# Nanobody replacements against a YlbF family regulator

The target was a YlbF family regulator from Lachnospiraceae bacterium.

Target sequence: MSSIQKSTEDLIESVKSGAAYRRYRKCEKALKKYPGLSEKLDKLRGDIYRLYDGSNSEELLENTEELQRMYQEMHKIPEVNAYLEAETELILQVRNIYRRLVGEVGIEPPDM

Starting nanobody, numbered sequentially along the chain: EVQLVESGGGLVQAGGSLRLSCVASGIDISRTALAWYRQPPGNERDWVATILLKSTGYADSVKGRFTVSRDNAKNTLYLQMNSLEPEDTATYYCWDFRNYIWGQGTLVTVSS

Backbone model:
């Protein structure tokens, strides 16, 4: 399927040459200036996510105030704010491409 | 599809109060963490408040003046803003940790 593969690679290159991707990569690099910060952020976001996915550990529920404190502390670092915003914008761009594709092809998935 | 719609913004004099609403559709807000962010004119988007289960957290600049809350029956997130200052002028966005989505924002203008 060289036609679809070629078009897909062109789309990927267009995304990577766009402003949203460049901002995301700049913010990602800036975040990496803080040793261990991206790992700590990933852990924090994962713990927050698990509060709501039915795997509620008693430890996580008891630690909700600590998660809140850690979230507040993370947002005192401007690079964290910038990274999360840039990540969200790039995710939204990619999601819009998917929505446009399924809409134009006529295969709207059921709401999940 | 997941949508967040902010409302309740407007022009208010310093010292005044406003209550912002964020109505969600396509998600159950009791099953996700939610936050308020704001973007002052010409500036980056900043974190304001987060609600994790029943725990609430606030940026230092709004603590004691702003209160985040939710009404699960109405699928709505609120931000009660008291003692407003001109520095609170911004477009306010709600954000969903699970789906990585913003609303369209609601503009709050605080005049002296």
């Amino acid at each position: 399927m060289s036609s679809i593969q070629k078009s897909t690679e062109d789309l990927i290159e267009s995304v990577k040459s766009g402003a949203a991707y460049r901002r995301y990569r700049k913010c990602e690099k800036a975040l990496k200036k803080y040793p261990g910060l991206s790992e700590k952020l990933d852990k924090l976001r994962g713990d927050i996510y698990r509060l709501y996915d039915g795997s509620n550990s008693e430890e996580l529920l008891e630690n909700t105030e600590e998660l809140q404190r850690m979230y507040q502390e993370m947002h005192k670092i401007p690079e964290v704010n910038a990274y999360l915003e840039a990540e969200t914008e790039l995710i939204l761009q990619v999601r819009n491409i998917y929505r446009r594709l399924v809409g134009e092809v006529g295969i709207e998935p059921p709401d999940m | 599809e997941v949508q967040l719609v902010e409302s309740g913004g407007g022009l208010v004099q310093a010292g005044g109060s406003l209550r912002l609403s964020c109505v969600a559709s396509g998600i159950d807000i009791s099953r996700t963490a939610l936050a308020w962010y704001r973007q002052p004119p010409g500036n980056e988007r900043d974190w304001v408040a987060t609600i994790l289960l029943k725990s609430t957290g606030y940026a230092d600049s709004v603590k004691g003046r702003f209160t985040v809350s939710r009404d699960n029956a109405k699928n709505t997130l609120y931000l009660q803003m008291n003692s407003l200052e001109p520095e609170d002028t911004a477009t306010y966005y709600c954000w969903d940790f699970r789906n990585y989505i913003w609303g369209q924002g609601t503009l709050v203008t605080v005049s002296s």

All structures and outcomes here were computed with a prediction model rather than measured, and real binding may differ.

## Step 1: T50E

In the starting design, the first baseline, CDR2 residue T50 lay against target Q68 and Y71, with a backbone hydrogen bond to Q68. Glutamate there was predicted to be damaging. It hydrogen-bonded to target H75 and the backbone of Q72, but let go of Q68, while binder Y37 lost its bond to target Y71. The longer, charged side chain probably disrupted more than it added.

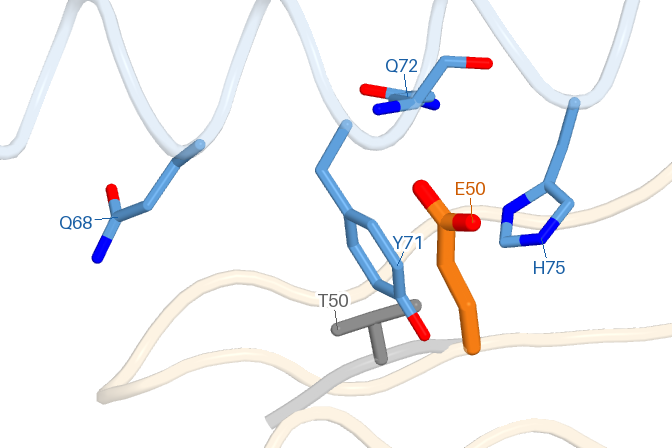
T50E near target Q68, Y71, Q72 and H75, with the old side chain in gray, the new one in orange and target residues in blue. In every panel, a dashed line is a polar contact in that particular model; the text goes by what most predictions agree on, which may be fewer bonds.

## Step 2: Y100H

Y100, in CDR3, hydrogen-bonded to target R45 and rested on I91. Histidine was predicted to be tolerated, with no real change, and the baseline stayed. The smaller ring kept the I91 contact but not the bond to target R45, suggesting that this bond contributed little.

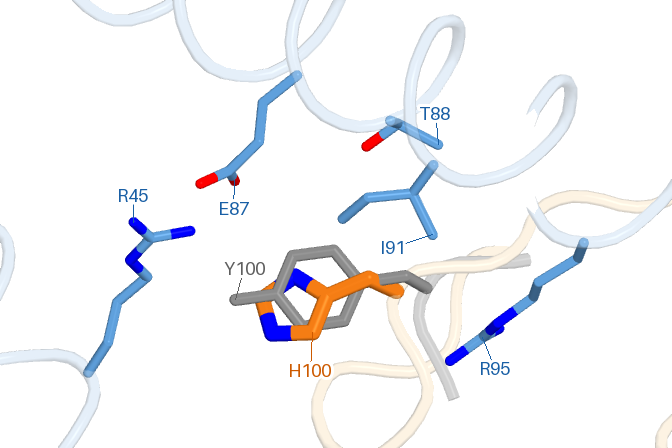
Y100H with target R45, E87, T88, I91 and R95.

## Step 3: L52N

The binder's L52, in CDR2, nestled among target I48, T64, L67 and Q68. Asparagine was strongly disfavored by the calculation, which could no longer place the nanobody reliably. Although close to leucine in size, its amide needs hydrogen-bond partners and probably suited this largely nonpolar patch poorly.

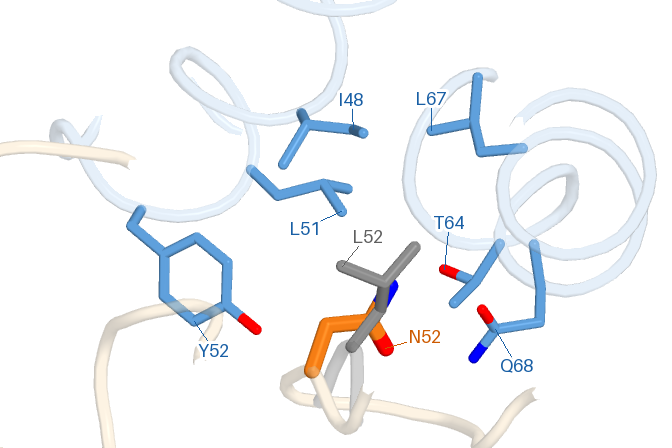
L52N overlaid on the baseline's pose, with target I48, L51, Y52, T64, L67 and Q68.

## Step 4: I51L

The neighboring binder residue, I51, only grazed target Y52 and Q68. The leucine variant came out level in the prediction and was not kept. Its contacts were equally faint, as might be expected when one hydrophobic isomer replaces another at a peripheral position.

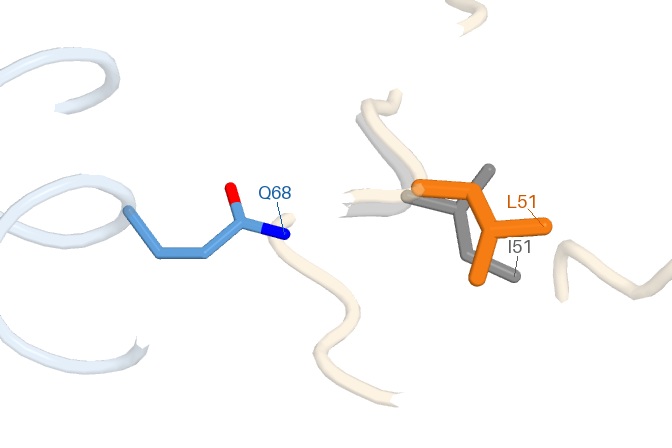
I51L beside target Q68.

## Step 5: L53N

CDR2 residue L53 leaned on target L51 and Y52, and its backbone hydrogen-bonded to Y52. Asparagine gave a much poorer predicted binder, with no dependable binding arrangement. A short polar side chain presumably could not cover these nonpolar surfaces as leucine had.

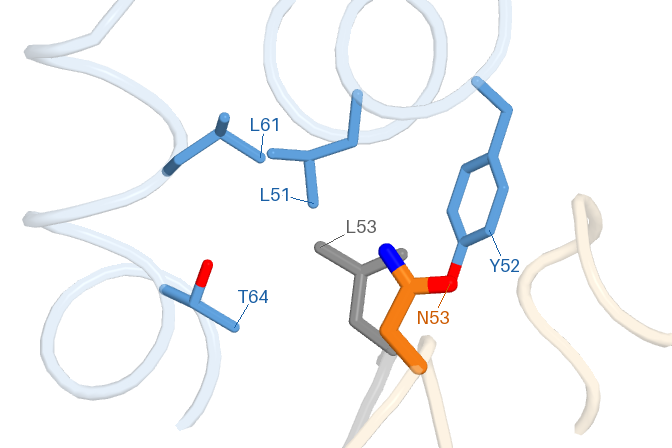
L53N overlaid on the baseline's pose, with target L51, Y52, L61 and T64.

## Step 6: L52Y

Tyrosine was next to replace binder L52 against target I48, T64, L67 and Q68. It came out far behind in the prediction, and the position of the nanobody became uncertain. A long, flat ring may not fit the space that held a compact, branched leucine.

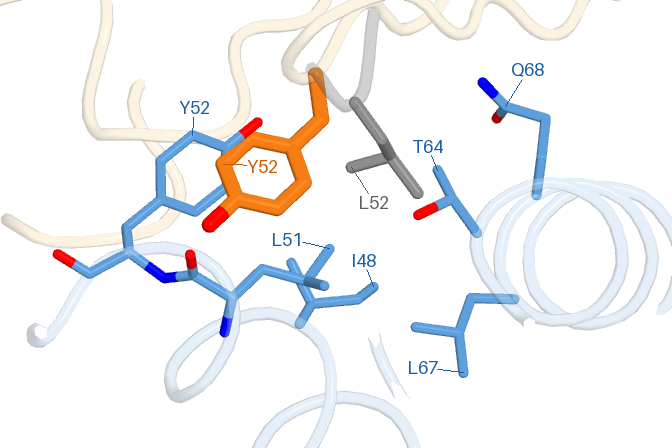
L52Y overlaid on the baseline's pose, with target I48, L51, Y52, T64, L67 and Q68.

## Step 7: L52G

Glycine removed the same leucine side chain from that target patch altogether. This was predicted to be severely damaging, and no convincing complex emerged. The replacement probably left the patch unfilled and may also have loosened CDR2.

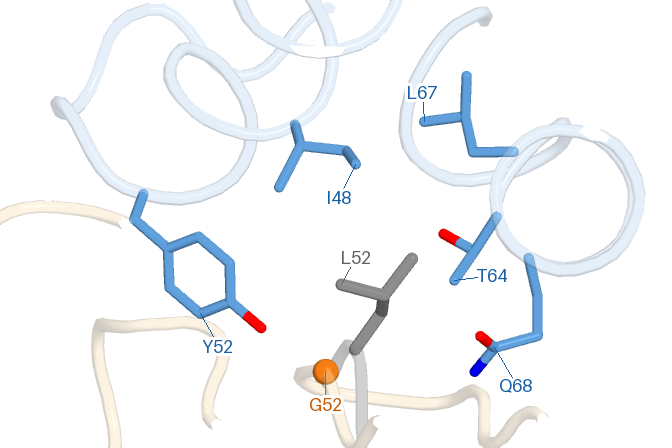
L52G overlaid on the baseline's pose, with target I48, Y52, T64, L67 and Q68.

## Step 8: R31Y

R31, in CDR1, made only glancing contact with target Y52. Tyrosine was disfavored by the calculation. Its ring came no closer to real packing with Y52, and binder Y37 slipped off target H75. That slip had also accompanied the neutral I51L, so the contacts did not explain the result.

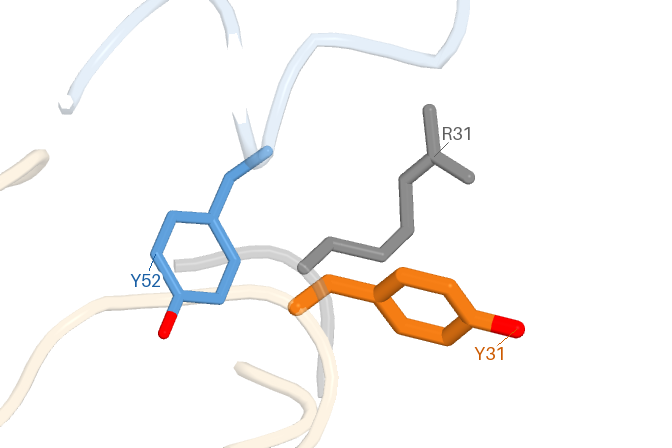
R31Y beside target Y52.

## Step 9: Y100S

Serine replaced the CDR3 tyrosine that met target R45 and I91. The variant was a better predicted binder and became the baseline. S100 merely brushed target R45, E87, T88 and I91, but its neighbor I101 now settled against target L92 and R95. Removing the ring may have let the loop sit more closely, which the still bulky histidine had not achieved.

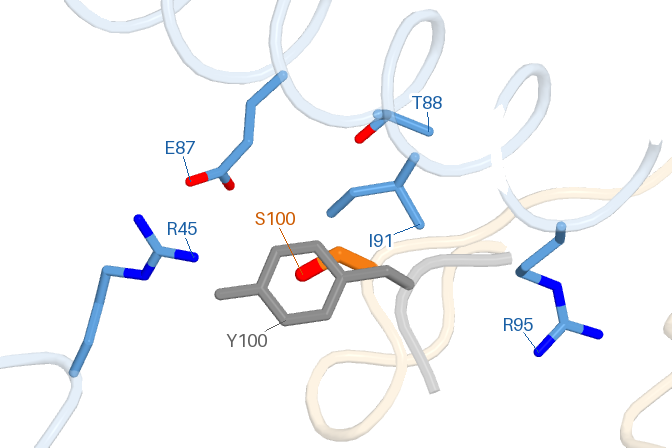
Y100S with target R45, E87, T88, I91 and R95.

## Step 10: L52W

In the new baseline, binder L52 touched target L51 and Y52 as well as I48, T64, L67 and Q68. Tryptophan was heavily disfavored by the calculation, leaving no trustworthy model of the complex. Its double ring was probably too large. Together with asparagine, tyrosine and glycine, it pointed to a site that selected for both shape and hydrophobicity.

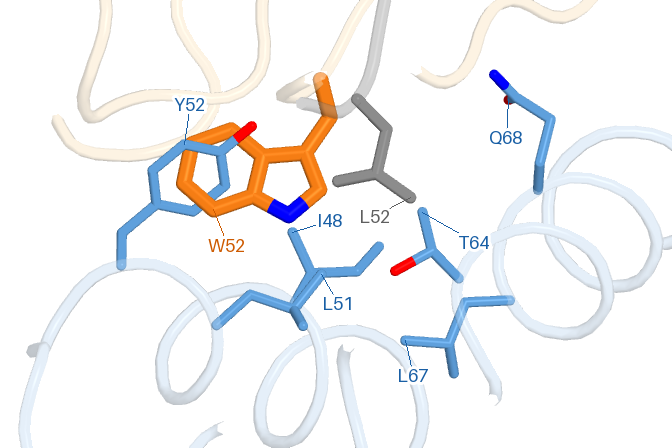
L52W overlaid on the baseline's pose, with target I48, L51, Y52, T64, L67 and Q68.

## Step 11: S100P

Binder S100, lightly in touch with target R45, E87, T88 and I91, was changed to proline. The variant came out behind in the prediction, even though proline made contact with I91. Smallness alone was evidently insufficient: proline restricts the backbone and lacks an amide hydrogen, either of which might have hindered CDR3.

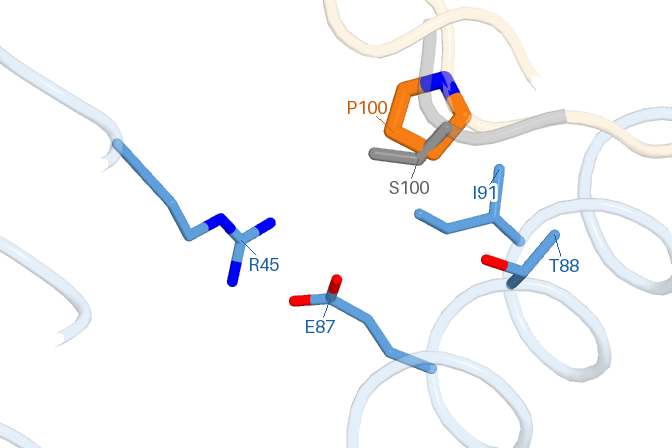
S100P with target R45, E87, T88 and I91.

## Step 12: Y58R

Y58, in CDR2, engaged target Q72 through a backbone hydrogen bond. Arginine gave a poorer predicted binder. That bond survived, but binder T50 and S55 each lost an interaction with target Q68, and binder I101 left target R95. The tyrosine may have helped indirectly, by supporting the shape of CDR2.

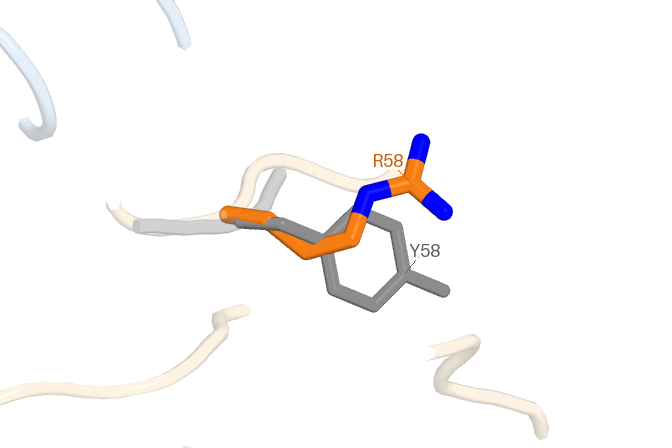
Close-up of Y58R on the nanobody.

## Step 13: L53I

Isoleucine replaced binder L53, which contacted target L51 and Y52. Despite the identical composition, this was predicted to be highly damaging. I53 retained the packing and backbone bond with target Y52 but no longer reached L51, and binder I101 lost target R95. Branching nearer the backbone probably gave the side chain an unsuitable shape.

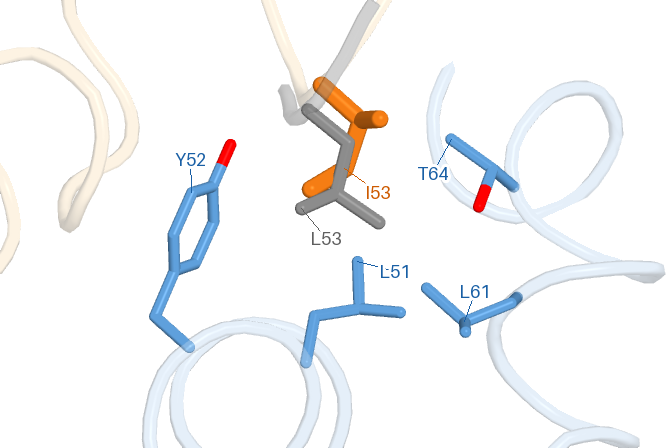
L53I with target L51, Y52, L61 and T64.

## Step 14: A33S

The methyl group of A33, in CDR1, sat against target Y52. Serine fell far behind in the prediction, with no reliable placement on the target. A hydroxyl in a tight nonpolar space may have lacked a partner, though without a credible structure this remained a guess.

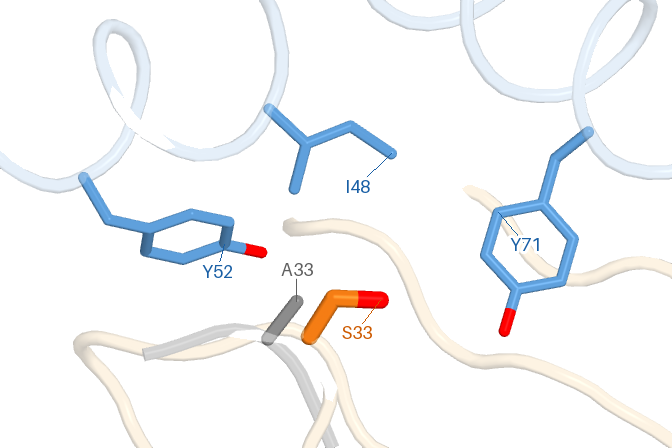
A33S with target I48, Y52 and Y71.

## Step 15: T56A

T56, in CDR2, had only marginal contact with target Q68. The calculation disfavored alanine. The local contact stayed faint and binder D60 gained a hydrogen bond to target Q72, but binder F97 and I101 parted from target R45 and R95, respectively. These distant changes suggested a shift in seating, with no clear local cause.

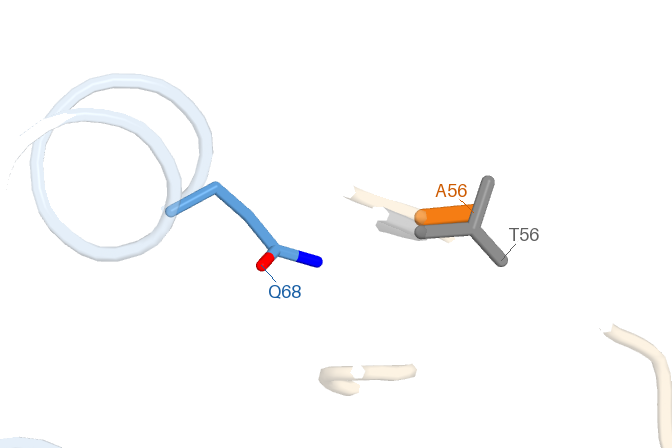
T56A beside target Q68.

## Step 16: S55W

CDR2 residue S55 hydrogen-bonded to target E65 and Q68, also engaging Q68 through its backbone. The tryptophan variant was a far poorer predicted binder, and its docking was uncertain. It removed the small hydroxyl and probably crowded the target helix as well.

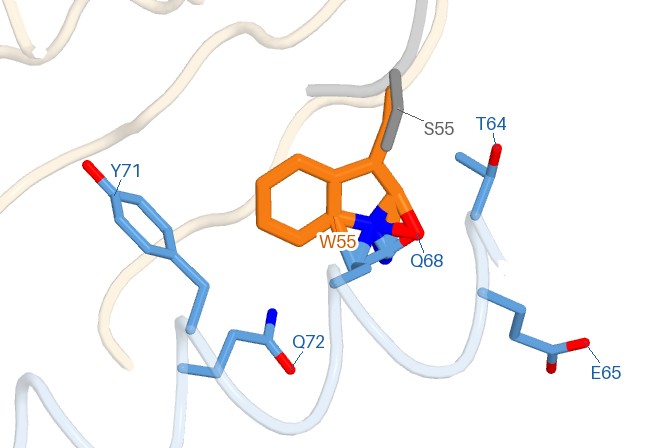
S55W with target T64, E65, Q68, Y71 and Q72.

## Step 17: L53R

Arginine took the place of binder L53 next to target L51 and Y52. It was predicted to be damaging, though less so than asparagine or isoleucine. R53 kept the interactions with target Y52, reached L61 and hydrogen-bonded to the backbone of L51 instead of packing against that residue. Elsewhere, binder F97 lost target R45, and binder W102 lost its bond to target E89. Arginine's flexible hydrocarbon stem may have partly imitated leucine.

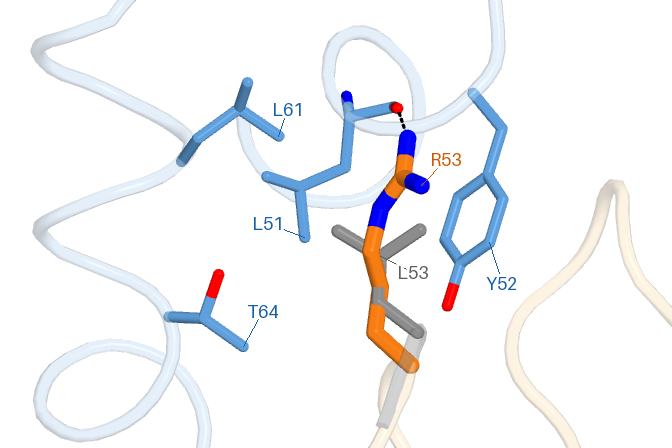
L53R with target L51, Y52, L61 and T64.

## Step 18: S30W

S30, in CDR1, lay at the fringe of the interface, just skimming target Y52. Tryptophan was strongly disfavored by the calculation, which found no convincing bound arrangement. So faint a contact could not explain this, although the large ring might have altered the loop's conformation.

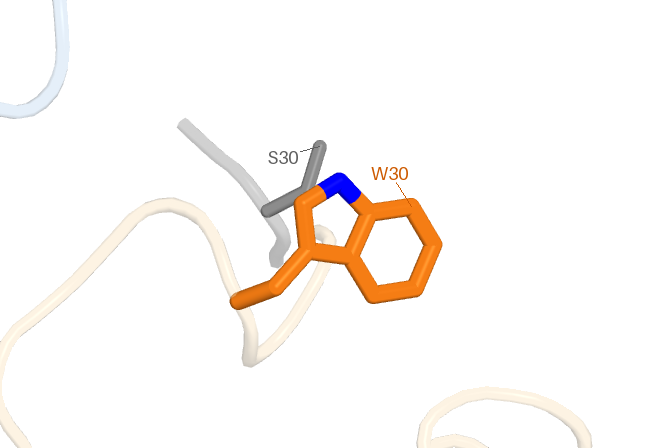
Close-up of S30W on the nanobody.

## Step 19: F97Y

F97, in CDR3, rested against target R45, I48 and Y71. Adding a hydroxyl to make tyrosine was predicted to be advantageous, and the replacement was kept. Y97 held on to target I48 and Y71, left R45, and both touched and hydrogen-bonded to H75. Binder I27 and D28 now met target Y52 as A33 left it, while binder Y37 lost its bond to target Y71 and its packing with H75. The gain plausibly came from a polar anchor that preserved aromatic packing, perhaps helped by the CDR1 rearrangement.

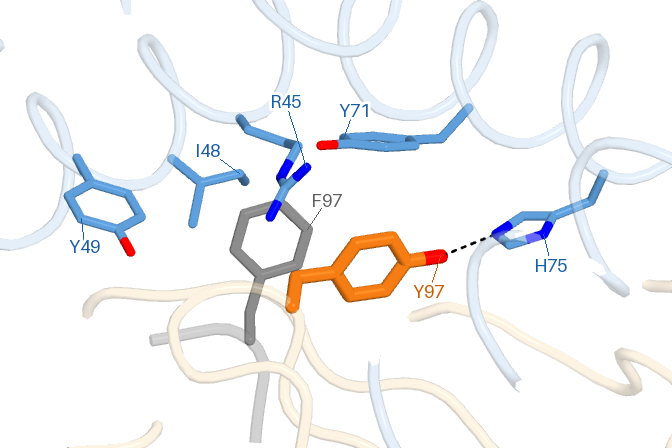
F97Y with target R45, I48, Y49, Y71 and H75.

## The resulting design

The best design was F97Y/Y100S, a far better predicted binder than the starting nanobody, with a confidently modelled interface.

Final sequence: EVQLVESGGGLVQAGGSLRLSCVASGIDISRTALAWYRQPPGNERDWVATILLKSTGYADSVKGRFTVSRDNAKNTLYLQMNSLEPEDTATYYCWDYRNSIWGQGTLVTVSS

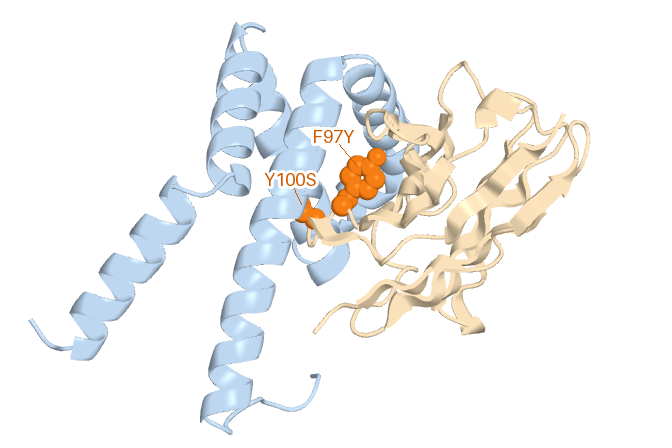
The whole final complex, with the target in pale blue, the binder in pale orange and the side chains that differ from the start as orange spheres.

## What this target wants from a binder

The predictions favored leucine at both binder positions 52 and 53. In the final model, the first met target T64, L67 and Q68, and the second met target L51 and T64. Every alternative tried was disfavored, even isoleucine at 53. Nearby, the small polar binder S55 hydrogen-bonded to target Q68, as did the backbones of binder T56 and G57.

In CDR3, the calculation preferred tyrosine at 97, its ring against target I48 and Y71 and its hydroxyl available to H75. At 100 it preferred serine, whose backbone ultimately bonded to target T88 while binder I101 covered target L92 and R95.

Other parts of the final interface were not probed by replacement. Binder R98 formed a salt bridge with target D53, and binder W47 and W102 lay against the target helices carrying H75 and E89, respectively. Framework residues E1, E44 and R45 paired with opposite charges on the target.

The predictions argued against tryptophan at binder positions 30 and 55, glutamate at 50 and proline at 100. They also favored keeping binder R31, A33, T56 and Y58, for less clear reasons. Overall, they rewarded preserving the CDR2 fit and adjusting CDR3, and a new hydrogen bond appeared to help only when the key hydrophobic and CDR2 contacts survived.